# Editing a minibinder against the urease accessory protein UreE

The starting design is a 91-residue minibinder that lays its helix, and part of its fourth strand, against UreE from Alphaproteobacteria. The target sequence may represent a single domain of that protein.

Target: MILIETVIGDMREPELAAQLHRLEHADAVDTVTLGSADLARRRLRVTSERGADVAIALPRDVVLFNGAVLQLDDSHALIVRAAPTDWLRIIPHGAAAALELGYHAGNLHWRVRFAGSELLVAMDGPRAAYRARIARLVDDGLVTIAETASA

Starting design: GDVETEEYEFVKTSDDKEAKIEFERVVTDETVKYTLKYTERKKDDDGNWYVVDEEEVEVTIPADEDESIILGMLLGLFLNYMDRMNDYIDQ

Folding the sequences together gives this model.
Amino acid sequence: MILIETVIGDMREPELAAQLHRLEHADAVDTVTLGSADLARRRLRVTSERGADVAIALPRDVVLFNGAVLQLDDSHALIVRAAPTDWLRIIPHGAAAALELGYHAGNLHWRVRFAGSELLVAMDGPRAAYRARIARLVDDGLVTIAETASA
Amino acid sequence: GDVETEEYEFVKTSDDKEAKIEFERVVTDETVKYTLKYTERKKDDDGNWYVVDEEEVEVTIPADEDESIILGMLLGLFLNYMDRMNDYIDQ
Repeated sequence: MILIETVIGDMREPELAAQLHRLEHADAVDTVTLGSADLARRRLRVTSERGADVAIALPRDVVLFNGAVLQLDDSHALIVRAAPTDWLRIIPHGAAAALELGYHAGNLHWRVRFAGSELLVAMDGPRAAYRARIARLVDDGLVTIAETASA
Repeated sequence: GDVETEEYEFVKTSDDKEAKIEFERVVTDETVKYTLKYTERKKDDDGNWYVVDEEEVEVTIPADEDESIILGMLLGLFLNYMDRMNDYIDQ
């Protein structure tokens, strides 16, 4: 069991990147793959890609993120990798519908990105639950939920 | 044809709270980029400010693309941020 109580840094920092590059060539880098919900947590227990039992218990001011370095020494590294986000793709039909959609997304505190005139919503749960929150907009023909978009 | 930038900031404050909405529109020959950011901050007992809520969206479209849908969505989100700003500052 590995206990993680801090984040050493970001793998993209020059010194960390150089050391991780060397360790990767030595096949000495392990990974914990975390979905968006787990990245928001301070306390969790997960199994690494190589099967290590990892207990994470971070202070309130420390967050997990893609590329976070959890362990690093001369022979071993443990890093965080974010799982791909499941995106809900919503297409508003006209500026008035777009205004209504934008207000709803803000009100629902959705994590969103724009792709052209489409709204992408990061899903942390079932697609059906997200769809239900805007069912009126869909039923009234104001928006269309596209087939699927993935990261 | 140079870079054209439009910026707008709306801030509401009380003794120990701040809410801010920041809007930016950057136009080049090839693209238009929009950024809309909402931030809530609070002052702790030691007088230090810290962020309690933060949201940001960015979108880039070709300069010749119709902006009406994007602006619609951004206005909707802005109006919601205004409501959240008032709720946060006014209780």

Binder residues V59, I70, M73 and L74 gather around target F114, with M73 also reaching target P92, A98, S117 and L119. Nearby, binder I69 meets target G94 and S117, and binder L75 rests on target L99. Farther along the helix, L79, N80 and D83 meet target Y103, while binder R84 hydrogen-bonds to the backbone of target G106.

All structures and binding changes described here are computational predictions, not experimental observations. Each variant is made from, and compared with, the best design so far, called the parent.

## 1. D83F

Binder D83, on the helix, hydrogen-bonds to target Y103. With phenylalanine in its place, the modelled interaction gets weaker, and the parent is kept. The variant has no reliable pose. Phenylalanine could in principle stack against tyrosine, but it cannot supply the hydrogen bond, which may be what this position needs.

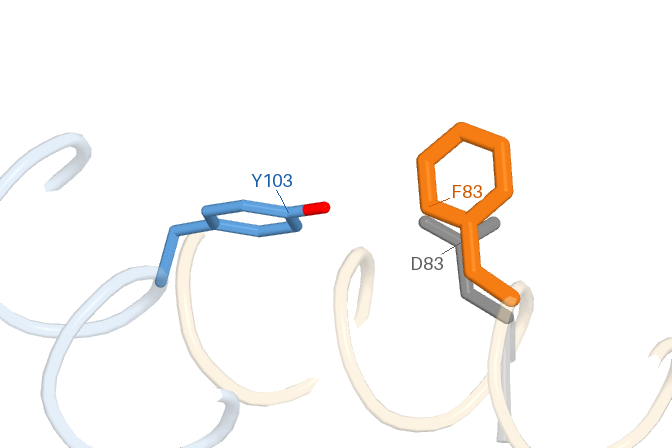
Binder edit D83F beside target Y103, with the old side chain in gray, the new one in orange and the target residue in blue. Throughout, dashed lines are the polar contacts of just the one model drawn; the description keeps to bonds found in a majority of the models.

## 2. V59L

On the binder's fourth strand, V59 packs against target F114. Changing it to leucine brings a predicted loss, so valine stays. The new contacts are uncertain. Valine branches at its beta carbon, a shape that suits strands, and the longer leucine may fit less well between this strand and the target's ring.

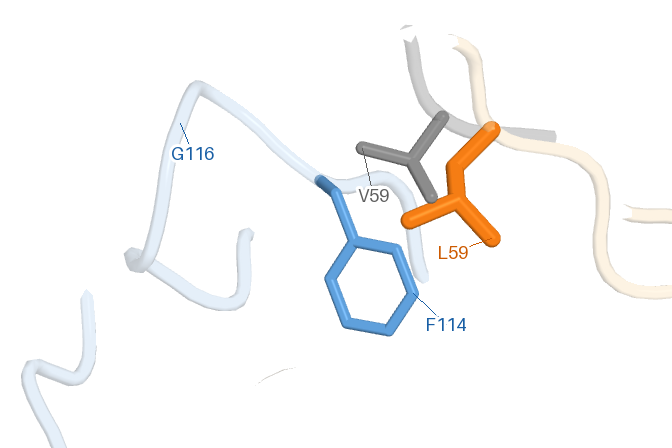
Binder edit V59L with target F114 and G116.

## 3. I70T

Binder I70 meets target F114 from the early part of the helix. The threonine variant underperforms in silico and is set aside. It cannot be placed on the target with confidence. A plausible cause is that threonine offers less nonpolar surface and brings a hydroxyl into a hydrophobic cluster.

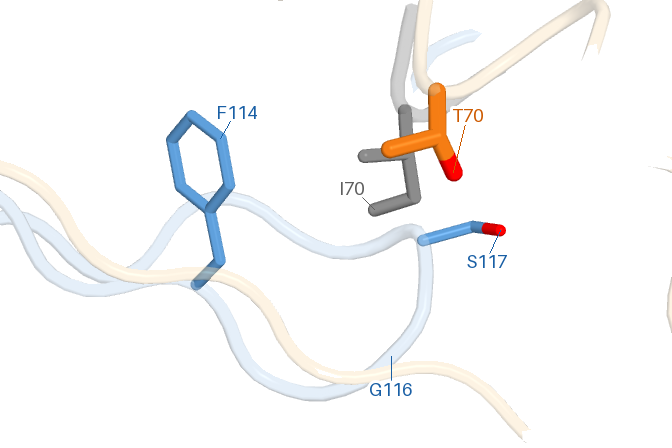
The I70T variant laid onto the parent's pose, with target F114, G116 and S117.

## 4. D53E and D90N

Neither binder D53, on the fourth strand, nor D90, at the helix's end, has a steady target contact. Changing them to glutamate and asparagine, respectively, is computed to be favorable, and both edits enter the parent.

E53 now grazes target H109, while N90 still has no lasting contact. Glutamate's extra reach may help, as may removing a negative charge near the helix's C-terminus, but the two contributions cannot be separated.

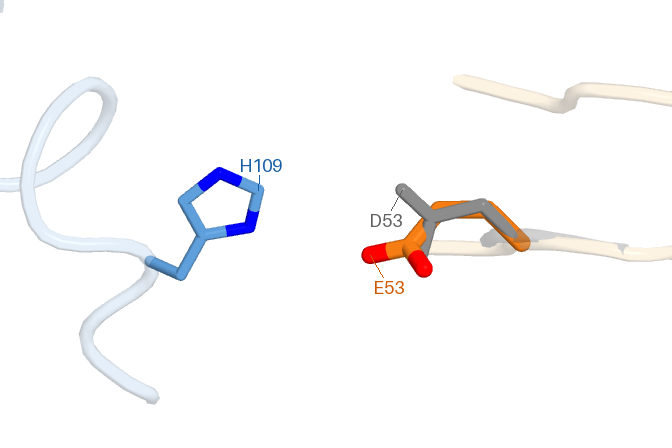
Binder edit D53E with target H109.

## 5. E54Y

This edit puts tyrosine in place of binder E54, a fourth-strand residue with no consistent target partner. The result is a large predicted loss, and E54 is retained. No dependable pose emerges, and the contacts do not explain the result. An effect on the binder's own fold is one possibility.

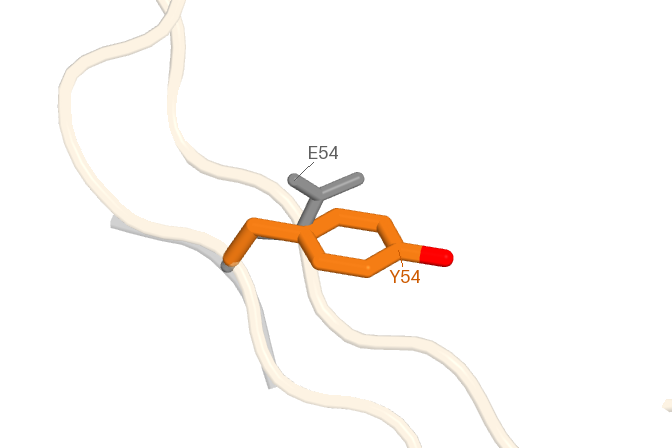
The E54Y variant laid onto the parent's pose, with no target residue close enough to draw.

## 6. D83E

Binder D83, the hydrogen-bond partner of target Y103, is lengthened to glutamate. The modelled interaction is essentially unchanged, and the parent keeps aspartate.

E83 preserves the bond and also packs against Y103, while binder L79 loses its contact with that ring, so the changes may offset each other. Read alongside D83F, this suggests that hydrogen bonding matters more here than exact length.

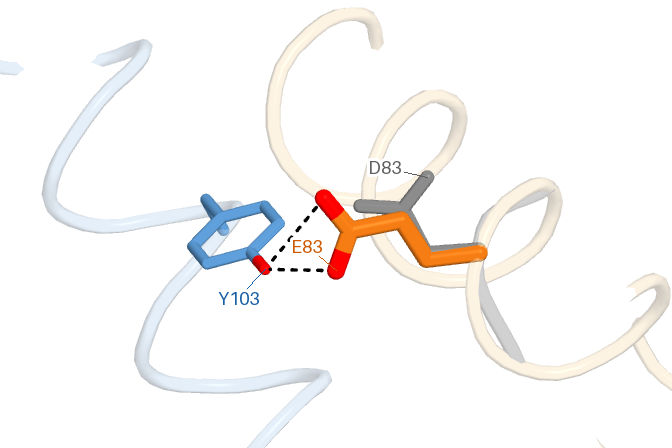
Binder edit D83E with target Y103, the parent laid onto the new pose.

## 7. I69M and M73Y

Two helix residues change together. Binder I69, against target G94 and S117, becomes methionine, and binder M73, nestled among target P92, A98, F114, S117 and L119, becomes tyrosine. The modelled interaction gets much weaker, and neither edit is kept.

The binder's placement becomes uncertain. A rigid tyrosine ring may not fit a hollow that flexible methionine can follow, although I69M could share the responsibility.

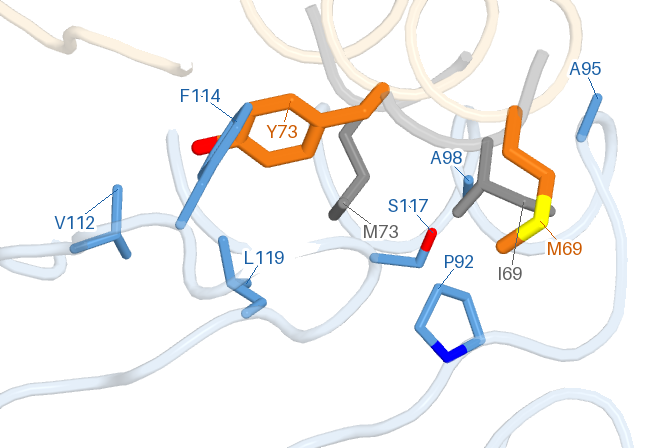
The variant with M73Y and I69M laid onto the parent's pose, with target P92, A95, A98, V112, F114, S117 and L119.

## 8. G76Y

In the middle of the binder's helix, G76 lightly brushes target L99, G102 and Y103. Tyrosine here is computed to be strongly unfavorable, so glycine remains. No trustworthy pose results. Glycine probably lets the binder and target helices approach closely, leaving no room for a ring. Light contact need not mean that there is a cavity to fill.

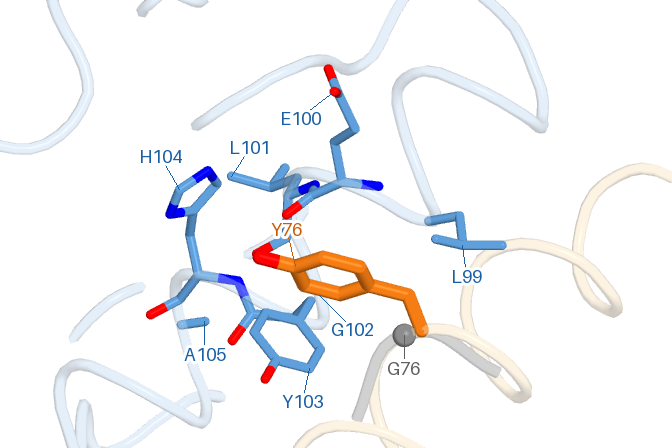
The G76Y variant laid onto the parent's pose, with target L99, E100, L101, G102, Y103, H104 and A105.

## 9. L77T

In the parent, helix residue L77 lies against target G102 and F114. Replacing it with threonine gives a predicted loss, and the edit is dropped. The binder adopts a different pose, in which T77 has no stable target contact. Threonine is probably too short to bridge the target's helix and strand as leucine does.

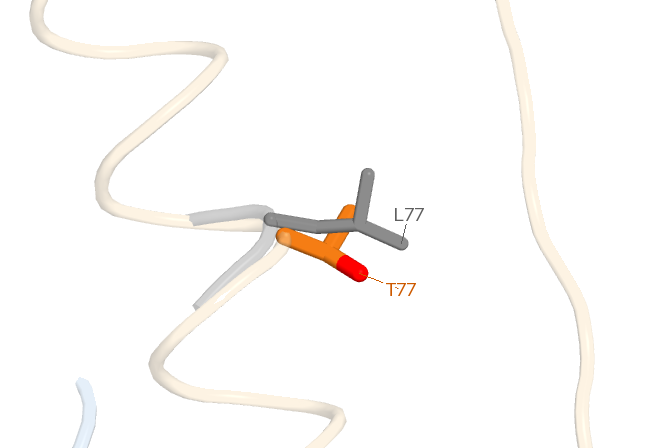
Binder edit L77T, the parent laid onto the new pose, with no target residue near enough to draw.

## 10. I70P and N80S

Binder I70, which in this parent touches target F114 and G116, becomes proline. Farther along the helix, serine replaces N80, which meets target Y103, G106 and N107 and hydrogen-bonds to the N107 backbone. The pair underperforms by a wide margin in silico and is discarded.

The new contacts cannot be assigned reliably. Proline lacks a backbone amide hydrogen and may distort the helix, but this variant does not reveal the separate effect of either edit.

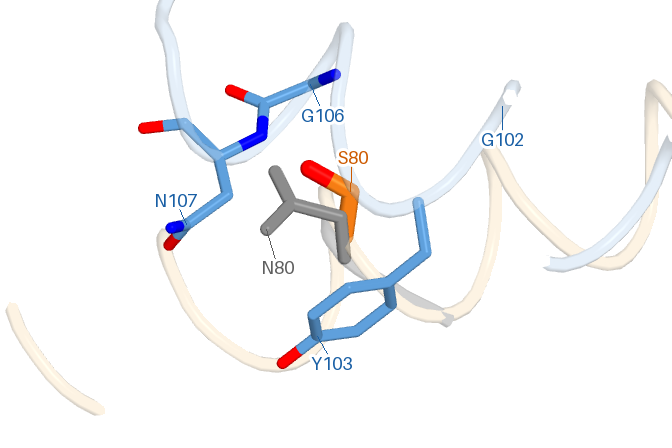
Binder edit N80S, the variant laid onto the parent's pose, with target G102, Y103, G106 and N107.

## 11. L79V

Binder L79 leans from the helix onto target Y103. When it is shortened to valine, the modelled interaction weakens, and the parent stands. The pose is poorly defined. Valine has less reach and a lower helix propensity than leucine, and either could account for the loss.

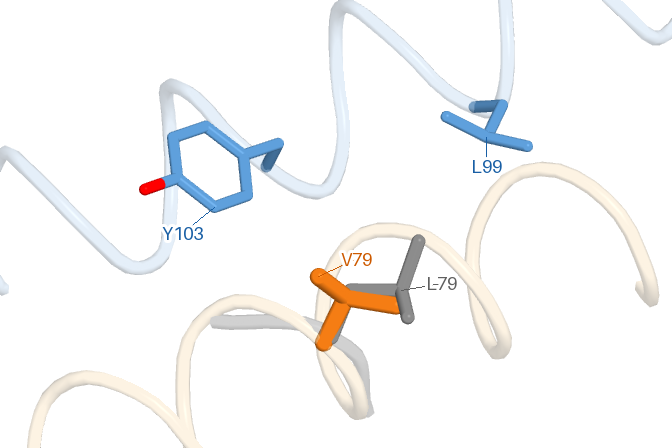
Binder edit L79V with target L99 and Y103.

## 12. L79M

Methionine now replaces the same binder leucine beside target Y103. This edit is computed to be unfavorable and is not carried forward. It yields no convincing pose. Because methionine is both hydrophobic and comfortable in helices, those properties alone seem insufficient, and leucine's particular shape may matter.

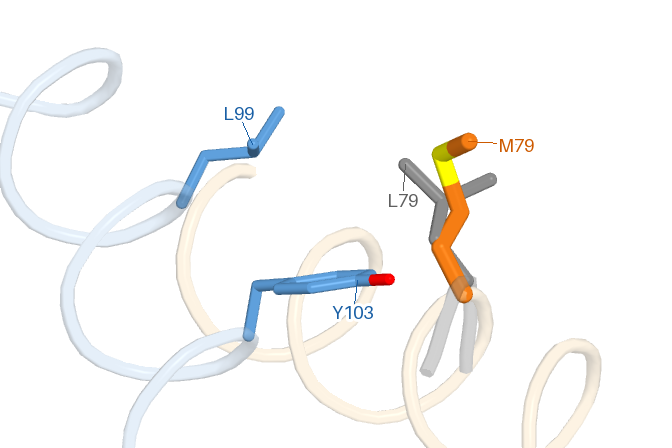
The L79M variant laid onto the parent's pose, with target L99 and Y103.

## 13. W49Y

Binder W49, on the fourth strand, makes no sustained contact with the target. The tyrosine variant outperforms the parent in silico and takes its place, adding W49Y to D53E and D90N. Y49 has no steady target partner either, so direct contacts leave the gain unexplained. The smaller ring might suit the binder's own structure better.

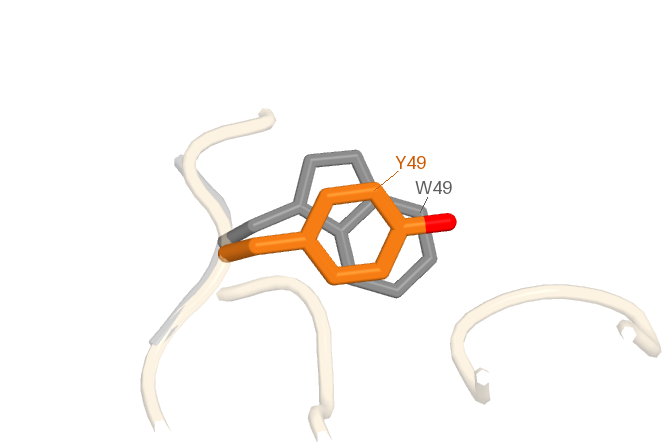
Binder edit W49Y, with no target residue close enough to show.

## 14. L79K

Here binder L79, still resting on target Y103, becomes positively charged lysine. A large predicted loss follows, and leucine is kept. The complex has no well-defined arrangement. Lysine fares worse against its parent than valine or methionine did, suggesting that charge adds a penalty to the loss of leucine's shape.

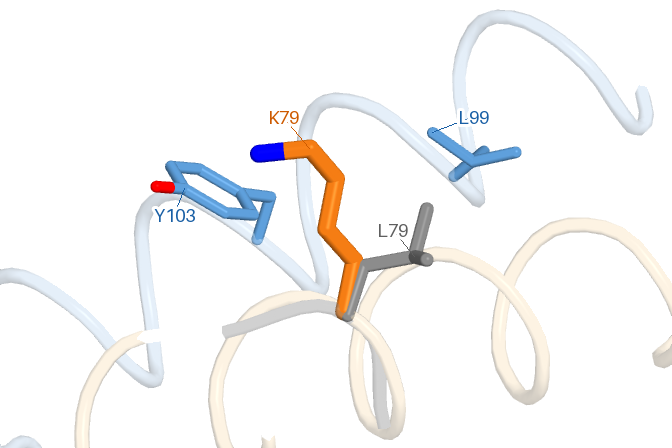
The L79K variant laid onto the parent's pose, with target L99 and Y103.

## 15. G72A and L79F

On the binder's helix, alanine replaces G72, which skims target A95, A98 and L99, and phenylalanine replaces L79 against target Y103. Together they weaken the modelled interaction, so the parent is unchanged.

A72 packs against target A95, F79 maintains contact with Y103, and binder E55 gains a hydrogen bond to target H109. However, binder L77 loses target G102 and F114. The added bulk may shift the helix at the expense of more valuable packing, though neither edit can be singled out.

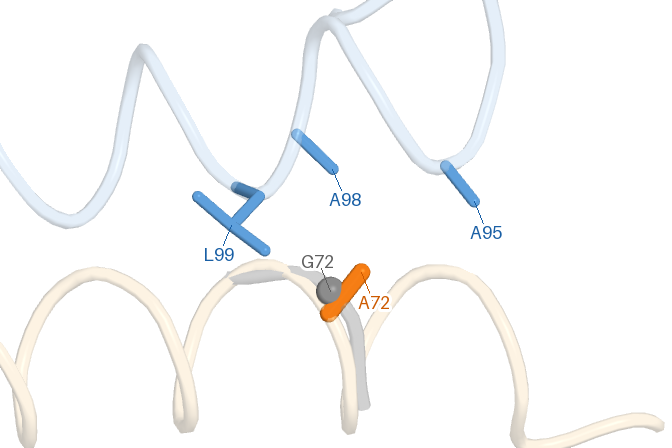
Binder edit G72A with target A95, A98 and L99.

## 16. N80G

Binder N80 sits against target Y103, G106 and N107 and hydrogen-bonds to the N107 backbone. Glycine removes this helix position's side chain altogether. The result is a large predicted gain, and the variant becomes the parent.

G80 only brushes the same target residues, but contacts change elsewhere. Binder V57 gains target F114, binder M73 trades target S117 for L101, and binder G76 forms a backbone-to-backbone hydrogen bond with target Y103. Binder L79 loses its packing on Y103, and binder R84 its bond to the target G106 backbone.

Removing the side chain probably lets the helices settle closer, outweighing both the lost contacts and glycine's usual cost to helix stability. The earlier serine was also smaller than asparagine, but I70P may have masked any benefit.

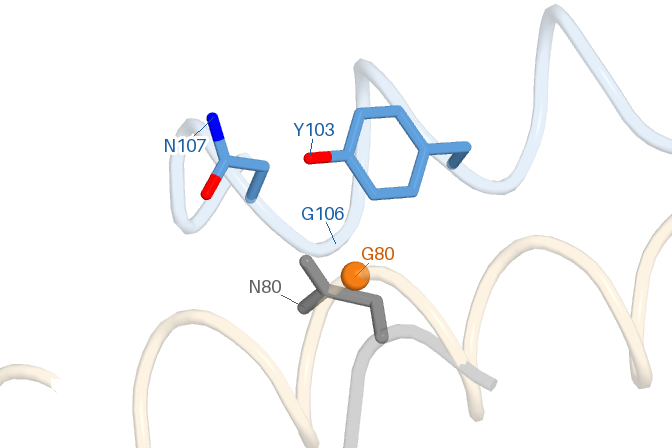
Binder edit N80G with target Y103, G106 and N107.

## 17. G76L

Binder G76, whose backbone now bonds to that of target Y103, is changed to leucine. The modelled interaction becomes far weaker, and the edit is rejected. No reliable pose is found. With both an aromatic and an aliphatic side chain disfavored here, lack of space is the likeliest explanation.

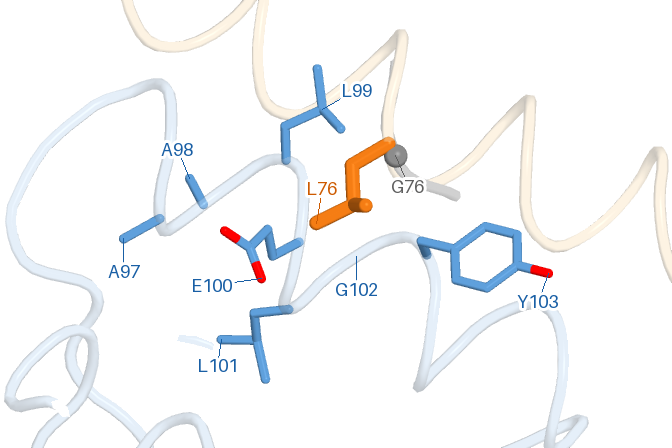
The G76L variant laid onto the parent's pose, with target A97, A98, L99, E100, L101, G102 and Y103.

## 18. E4T and T31D

Binder E4, on the first strand, becomes threonine, and T31, on the third, becomes aspartate. Neither original residue steadily engages the target. Predicted binding stays about the same, and the parent is retained.

The new side chains also lack steady target contacts. Binder I70 picks up target G116 while binder M73 loses target P92, an exchange that appears to have little net effect.

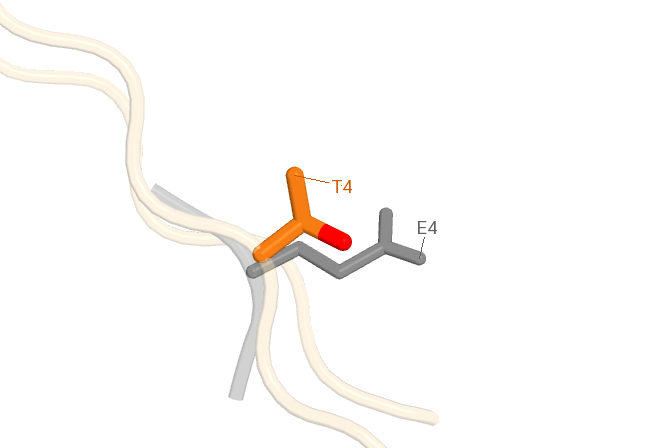
Binder edit E4T, with no target residue near enough to show.

## The final design and what the target wants

The best design overall is variant 16, which carries W49Y, D53E, N80G and D90N. It far outperforms the starting design in silico, and its interface is predicted with confidence.

Final design: GDVETEEYEFVKTSDDKEAKIEFERVVTDETVKYTLKYTERKKDDDGNYYVVEEEEVEVTIPADEDESIILGMLLGLFLGYMDRMNDYINQ

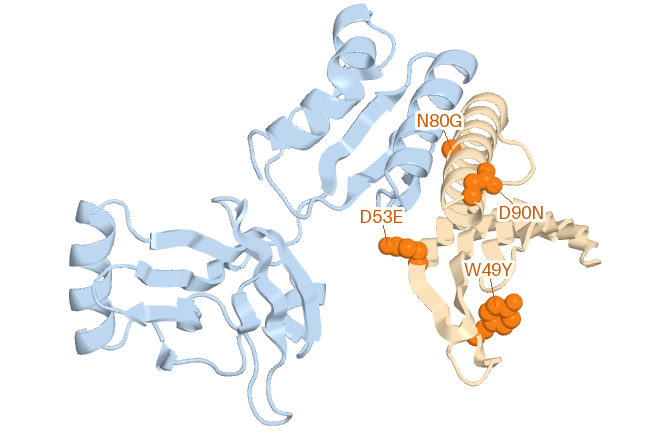
The whole final complex, with the target in pale blue, the binder in pale orange and the side chains that differ from the start as orange spheres.

The predictions favor a hydrophobic cluster around target F114, supplied by binder V57, V59, I70, M73, L74 and L77. Shape appears to matter: valine is preferred to leucine at 59, and the larger nonpolar residues to threonine at 70 and 77. Flexible M73 also reaches target P92, A98, L101 and L119, while binder I69 and L75 pack alongside.

Against the target helix around G102, Y103 and G106, the predictions favor minimal bulk. Glycines at binder positions 76 and 80 seem to permit a close approach, with the backbones of binder G76 and L77 bonding to those of target Y103 and G102, and binder Y81 resting on G106. Leucine is the best residue tried at binder position 79, although its packing on Y103 is absent from the final pose.

At the polar edge, the favored choice is a carboxylate at binder position 83, either aspartate or glutamate, to hydrogen-bond with target Y103. Binder Y38, E53 and R84 surround target H109, with R84 providing a hydrogen bond.

The predictions argue against bulky residues at binder position 76, lysine at 79 and phenylalanine at 83. Proline at 70 and tyrosine at 73 are also suspect, though each appears only in a paired edit. Even positions without steady target contacts call for care, since tyrosine brings a predicted gain at binder position 49 and a large predicted loss at 54.